The target was a GYD domain-containing protein from Pseudomonadota.

Target sequence: MPKFITTGRLTKSGVDGLMAKPEDRMPALKALTDAVDAKILSYYLTTGRNDFVMITEGADMESAVSAIMVAVHSGSISDVETVQAWTSAEFAEMANTANDIVGKYQAPGS

Starting minibinder sequence: SKMKRALRVMQGILDKLEAENERRGIEAALSLIRAAKALAEELQEELEAGVDENSPKSKKKFGTLAYAVIFVLAFFPSN

Predicted structure:
Amino acid sequence: MPKFITTGRLTKSGVDGLMAKPEDRMPALKALTDAVDAKILSYYLTTGRNDFVMITEGADMESAVSAIMVAVHSGSISDVETVQAWTSAEFAEMANTANDIVGKYQAPGS
Amino acid sequence: SKMKRALRVMQGILDKLEAENERRGIEAALSLIRAAKALAEELQEELEAGVDENSPKSKKKFGTLAYAVIFVLAFFPSN
């Protein structure tokens, strides 16, 4: 299943929401994702350019983008970037495929 | 069906989220929650009318709904 890394910034409304009830949100997020076809792997609030990073698995990029648009429209988050991600093991398989292609190339005089 | 059961779970979560954020007056949360609730109701009506839950359209709506609920839970109070 595809993995996505979503980063972005919290607006005033997003910060107000977190401050309204300070709590560890991971238990509720995990409980939801156990009930549906998407799950949250990690969720961090961060310093620096972005304010949060969320790593999810499941669904598809189009669904994630549609939900991001609604969240941005609501005014809770901004400056959102979502990228697809692969584990180190998954990336190794991509490298094996690349090596297979390179190994089949026969240059003149080699 | 599996999609109908998961949809009921998300609708229950959204109802609770709406009540709590309405009590607190958090407008951004209510905007997102109500958009998600409208999508959930639309999908529920389509499934009850016999629309195939495995269709690309049904799966896209379900995925969008799941992500929307994730965002509300991540940023806004649920109780």
């Amino acid at each position: 299943m595809p993995k996505f890394i979503t980063t972005g910034r919290l607006t005033k409304s997003g910060v107000d929401g977190l401050m309204a009830k300070p709590e560890d949100r991971m238990p509720a997020l995990k409980a939801l994702t156990d009930a549906v076809d998407a799950k949250i792997l990690s969720y961090y609030l961060t310093t620096g350019r972005n304010d949060f990073v969320m790593i999810t698995e499941g669904a598809d990029m189009e669904s994630a983008v549609s939900a991001i648009m609604v969240a941005v429209h609501s005014g809770s988050i901004s400056d959102v970037e979502t990228v697809q991600a692969w584990t180190s093991a998954e990336f190794a398989e991509m490298a094996n495929t690349a090596n297979d292609i390179v190994g089949k190339y026969q240059a003149p005089g080699s | 069906s599996k999609m109908k059961r998961a949809l009921r779970v998300m609708q229950g979560i959204l109802d609770k989220l709406e009540a709590e954020n309405e009590r607190r007056g958090i407008e951004a949360a209510l905007s997102l929650i109500r958009a998600a609730k409208a999508l959930a109701e639309e999908l529920q009506e389509e499934l009850e009318a016999g629309v195939d839950e495995n269709s690309p359209k049904s799966k896209k709506k379900f995925g969008t709904l799941a992500y929307a609920v994730i965002f509300v839970l991540a940023f806004f109070p649920s109780n």

All structures and binding effects described here were predicted by computation, and none was measured experimentally.

The first mutant changed Ser31 to Asn in the binder's second helix, and predicted binding was essentially unchanged. Serine had rested against target Ser74. Asparagine kept that contact and added a hydrogen bond to the Ser74 backbone, perhaps only replacing one made by water. The starting design remained the template, the best design so far and the basis for the next mutant.

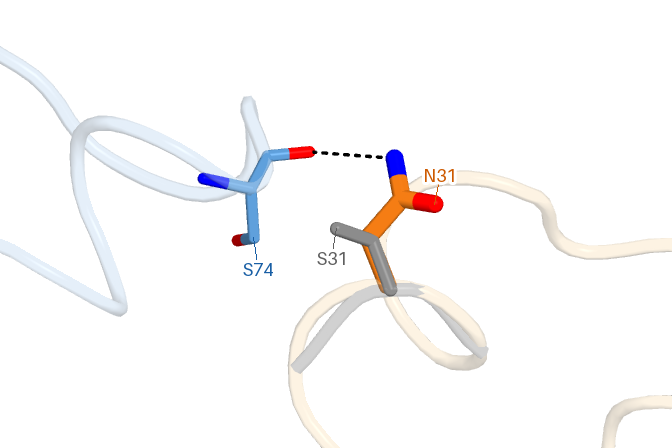
Ser31 to Asn beside target Ser74, with the old side chain in gray, the new one in orange and the target in blue. In every panel, a dashed line is a polar contact in that particular model; the text follows the consensus of the predictions, so the two can differ.

Leu32 to Phe, in the same helix, came out level in the prediction and was not retained. The ring preserved leucine's contacts with target Val70 and Ala71 and also reached Ser74. However, binder Thr64 and Tyr67 lost contact with target Ala67, and Tyr67 lost its hydrogen bond to target Thr56, so gains and losses may have cancelled.

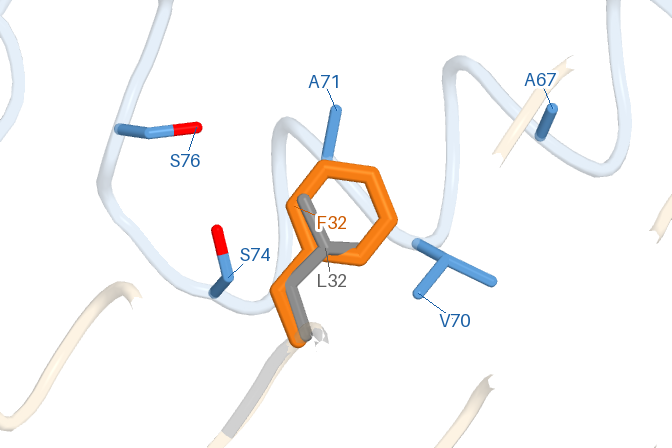
Leu32 to Phe, with target Ala67, Val70, Ala71 and Ser74.

In the third helix, Gly63 to Asp had no appreciable predicted effect. Glycine had only grazed target Ala59 and Ser63, whereas aspartate settled against Ala59. Binder Lys60 gained a salt bridge to target Asp60, but binder Tyr67 gave up its hydrogen bond to the backbone of target Gly58. The template kept glycine.

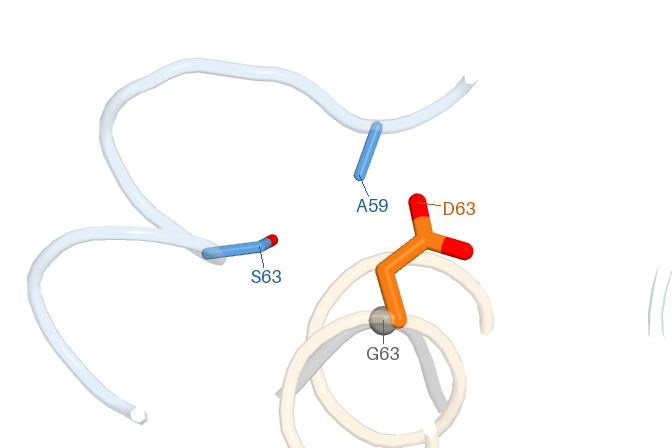
Gly63 to Asp near target Ala59 and Ser63.

Phe75 to Tyr, at the end of the third helix, was predicted to weaken binding and was discarded. Phenylalanine had nestled among target Leu10, Tyr43, Phe52 and Ile77, with a main-chain hydrogen bond to Leu18. The mutant could not be placed reliably on the target, so its contacts were unknown. One plausible cause was the cost of burying a hydroxyl in a largely nonpolar pocket.

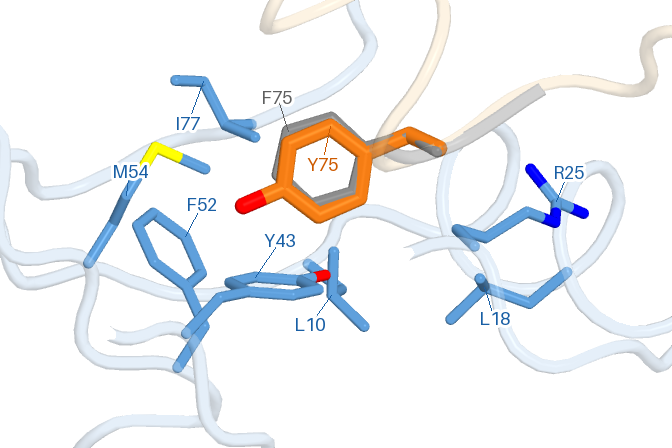
Phe75 to Tyr, with target Leu10, Leu18, Tyr43, Phe52 and Ile77.

The mutant carrying Ile26 to Gly, in the loop before the second helix, came out behind in the prediction. Isoleucine had merely brushed target Gly17 and Ala20, and glycine made no lasting contact. Farther away, binder Phe75 lost its main-chain bond to target Leu18, and binder Tyr67 and Phe71 lost some packing. A more flexible loop may have held the helices less steadily, and isoleucine stayed.

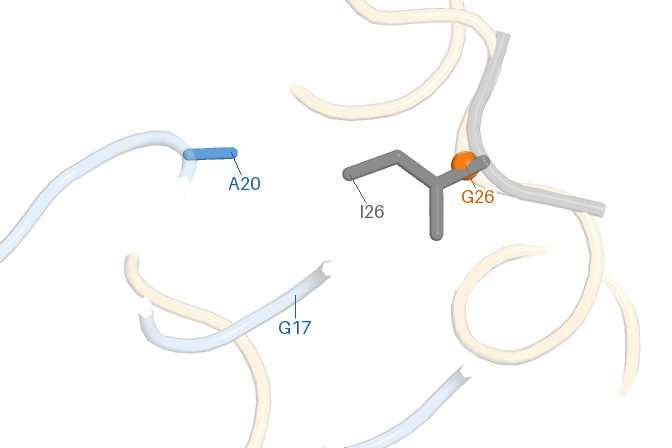
Ile26 to Gly near target Gly17 and Ala20.

Changing Val69 to Ala in the third helix left predicted binding about the same. Both side chains touched target Leu32, and in the mutant binder Ile13 also reached that leucine, possibly making up for the lost bulk. The substitution was not carried forward.

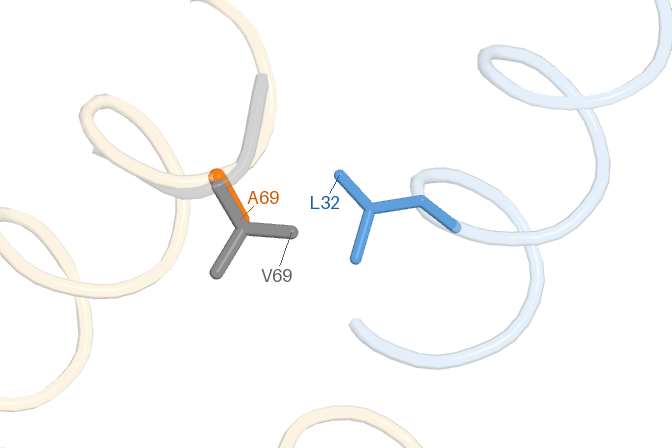
Val69 to Ala beside target Leu32.

With Asn79 to Asp at the binder's C terminus, the modelled interface improved. Asparagine had hydrogen-bonded to target Lys21. Aspartate preserved the backbone hydrogen bond and turned the side-chain interaction into a salt bridge. The benefit of a negative charge near this lysine apparently outweighed any repulsion from nearby target Glu23. This mutant became the template.

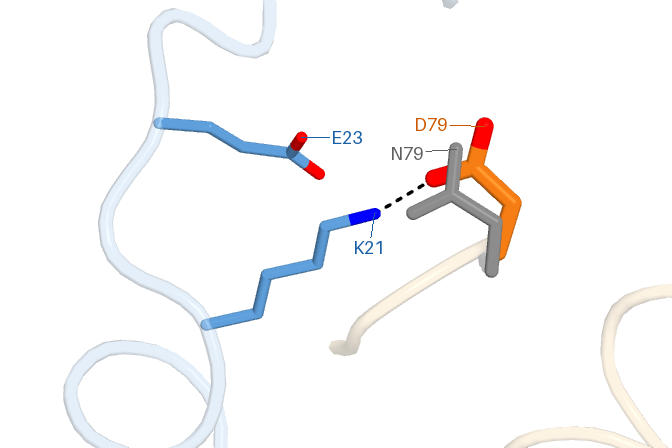
Asn79 to Asp, with target Lys21 and Glu23.

For Ala28 to Lys, early in the second helix, the predicted effect was strongly negative. Alanine had sat lightly against target Ser13, Ser74, Gly75 and Ser76. Lysine pressed on Ser13, while binder Ser31 lost contact with target Ser74, suggesting that the long, charged side chain pushed the surfaces apart. Alanine was retained.

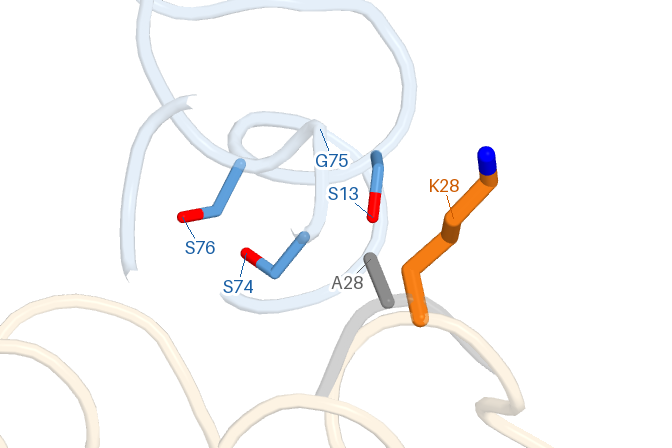
Ala28 to Lys among target Ser13, Ser74, Gly75 and Ser76.

The Tyr67 to Trp mutant, altered in the third helix, was predicted to bind more weakly and was set aside. Tryptophan kept the packing against target Thr56, Ala59, Ser63, Ala64 and Ala67 and extended it to Phe4. It lacked tyrosine's hydrogen bonds to Thr56 and the Gly58 backbone, however, and these probably mattered more than the extra ring surface.

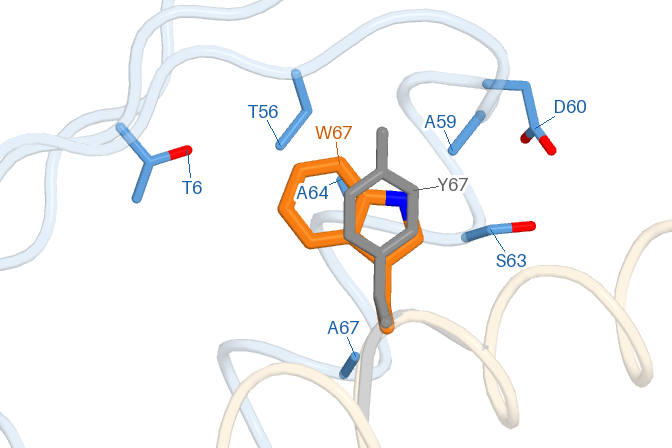
Tyr67 to Trp, with target Thr56, Ala59, Ser63, Ala64 and Ala67.

On changing Ala28 to Asn in the second helix, the modelled interface deteriorated. Unlike alanine, asparagine formed hydrogen bonds to target Ser13 and the Ser74 backbone, yet the contact between binder Ser31 and target Ser74 again disappeared. Together with the lysine result, this implied that little room was available here, even for a side chain that found polar partners. The template kept Ala28.

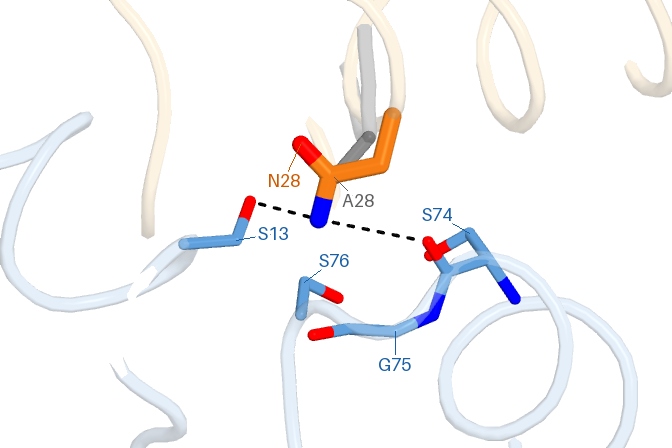
Ala28 to Asn among target Ser13, Ser74, Gly75 and Ser76.

Lys2 to Ile, in the first helix, was neutral in the prediction and was not adopted. Lysine had formed a salt bridge with target Asp37 in the starting model but hardly reached it in the current template. Isoleucine made no persistent contact with the target, so the charge pair appeared dispensable.

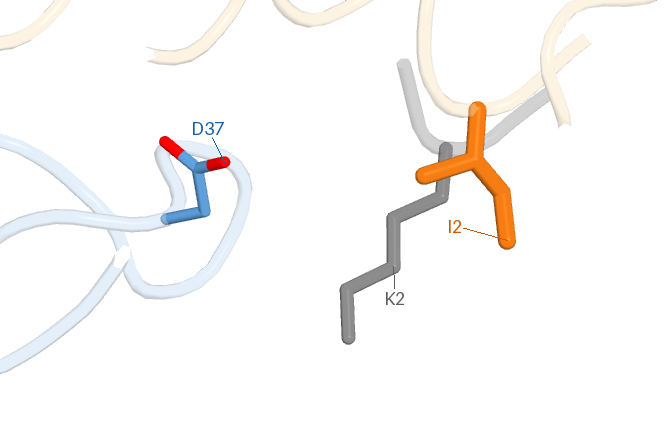
Lys2 to Ile, with target Asp37.

Phe76 to Tyr, in the loop after the third helix, was predicted to strengthen binding. The residue still lay against target Gly17 and Ser76 and kept its backbone hydrogen bond to Arg25. Tyrosine added contact with target Gly14 and hydrogen bonds to Ser13 and Ser76. Its hydroxyl probably suited this serine-lined surface better than the nonpolar pocket around binder Phe75. The substitution joined Asp79 in the template.

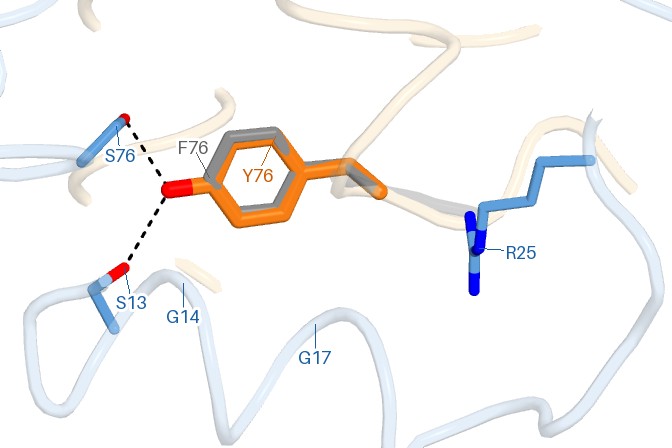
Phe76 to Tyr, with target Ser13, Gly14, Gly17, Arg25 and Ser76.

Ala74 to Leu, in the third helix, came out neither ahead nor behind in the prediction. Alanine had touched target Tyr43 and made a backbone hydrogen bond to it. Leucine contacted both Tyr43 and Leu29, but that bond was lost, as was the one between binder Tyr76 and target Ser13. Added packing seemed to be offset by these losses, and the template was unchanged.

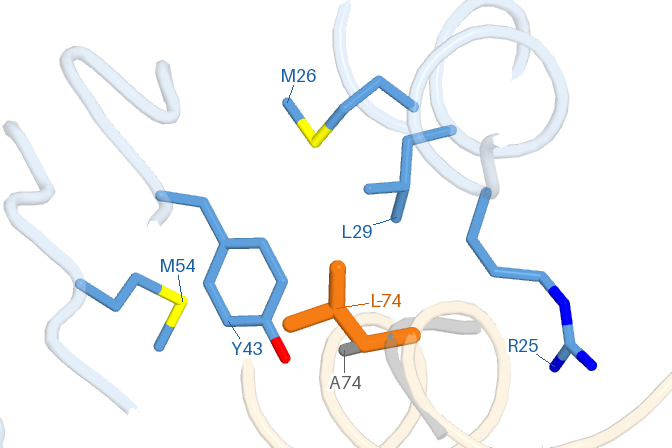
Ala74 to Leu near target Arg25, Leu29, Tyr43 and Met54.

At the C terminus, Asp79 to Glu made little difference to predicted binding. Glutamate kept the backbone hydrogen bond to target Lys21 but had neither the salt bridge nor the close approach to target Glu23. An attraction and a repulsion may have vanished together, or a negative charge in the vicinity may have sufficed. Aspartate stayed.

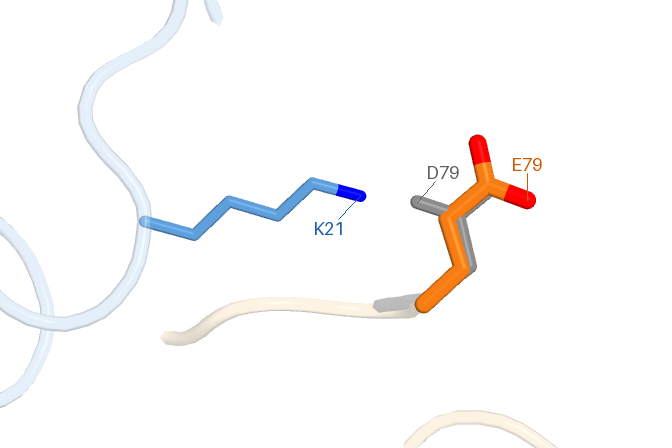
Asp79 to Glu beside target Lys21.

The mutant with Ile70 to Glu in the third helix was predicted to bind much more weakly and was dropped. Isoleucine had covered a hydrophobic patch formed by target Leu29, Leu32 and Met54. No trustworthy arrangement of the mutant complex emerged, but placing a carboxylate against these side chains would likely have stripped it of water without providing a partner.

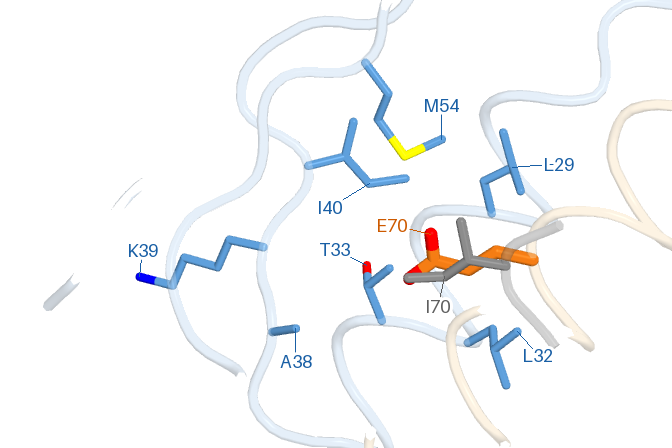
Ile70 to Glu, with target Leu29, Leu32, Ile40 and Met54.

Ala29 to Arg, in the second helix, came out far behind in the prediction. Alanine had made only glancing contact with target Ser13, and the mutant's position on the target was uncertain, so the contacts did not explain the result. Arginine may simply have been too bulky for the space. Alanine remained in the template.

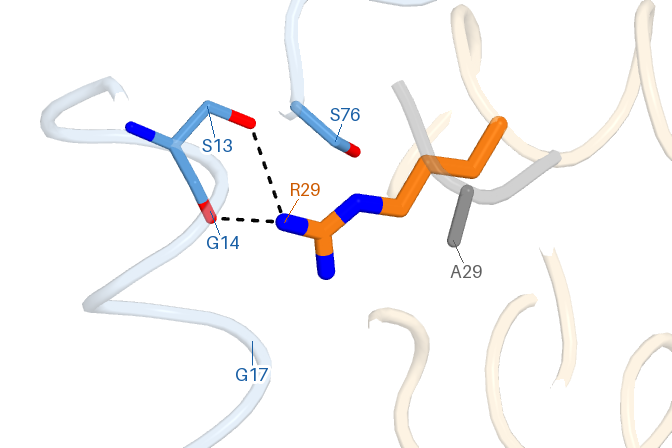
Ala29 to Arg, with target Ser13, Gly14, Gly17 and Ser76.

The predicted effect of Ala68 to Met, in the third helix, was positive. Alanine had scarcely reached target Ala67, whereas methionine lay against both Ala67 and Val70. Its flexible, nonpolar side chain presumably filled vacant space, and no contacts were lost elsewhere. The substitution was kept.

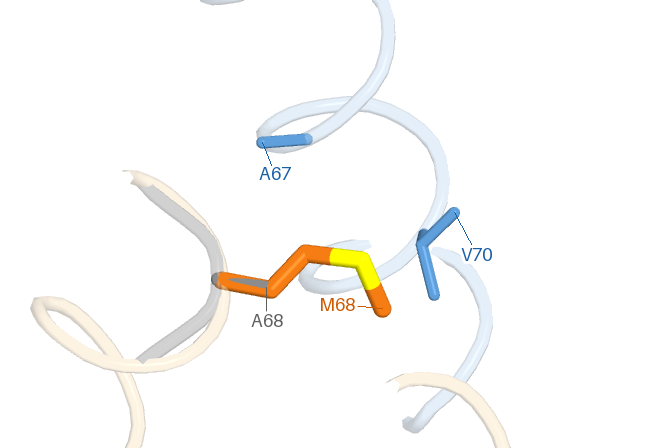
Ala68 to Met beside target Ala67 and Val70.

The best design overall combined Ala68 to Met, Phe76 to Tyr and Asn79 to Asp. It came out far ahead of the starting design in the prediction, and its interface was modelled with confidence.

Final minibinder sequence: SKMKRALRVMQGILDKLEAENERRGIEAALSLIRAAKALAEELQEELEAGVDENSPKSKKKFGTLAYMVIFVLAFYPSD

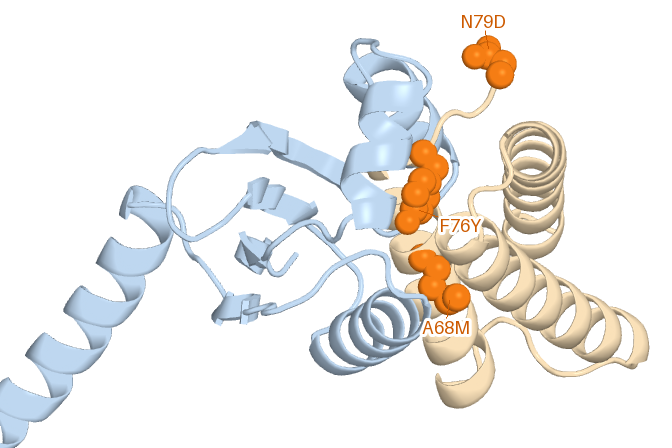
The final complex, with the target in pale blue, the binder in pale orange and the substituted side chains Met68, Tyr76 and Asp79 as orange spheres.

Against this target, the predictions favored a binder whose third helix presented a largely hydrophobic face. Position 70 called for a nonpolar side chain against target Leu29, Leu32 and Met54, and position 75 for a ring without a hydroxyl among target Leu10, Tyr43, Phe52 and Ile77. Binder Phe71 and Leu73 also lay on this face but were not varied. Methionine at position 68 extended the packing to target Val70, while tyrosine at position 67 combined packing with hydrogen bonds to target Thr56 and Gly58. In the binder's tail, the predictions preferred tyrosine at position 76, facing target Ser13 and Ser76, and an acidic residue at position 79, near target Lys21.

The predictions disfavored larger polar or charged replacements for binder Ala28 and Ala29, glycine at position 26, tryptophan at position 67, and added polarity at positions 70 and 75. Binder positions 2, 31, 32, 63, 69 and 74 tolerated the substitutions tried without clear benefit. In general, the favored substitutions matched the local chemistry of the target while leaving the binder's other contacts intact.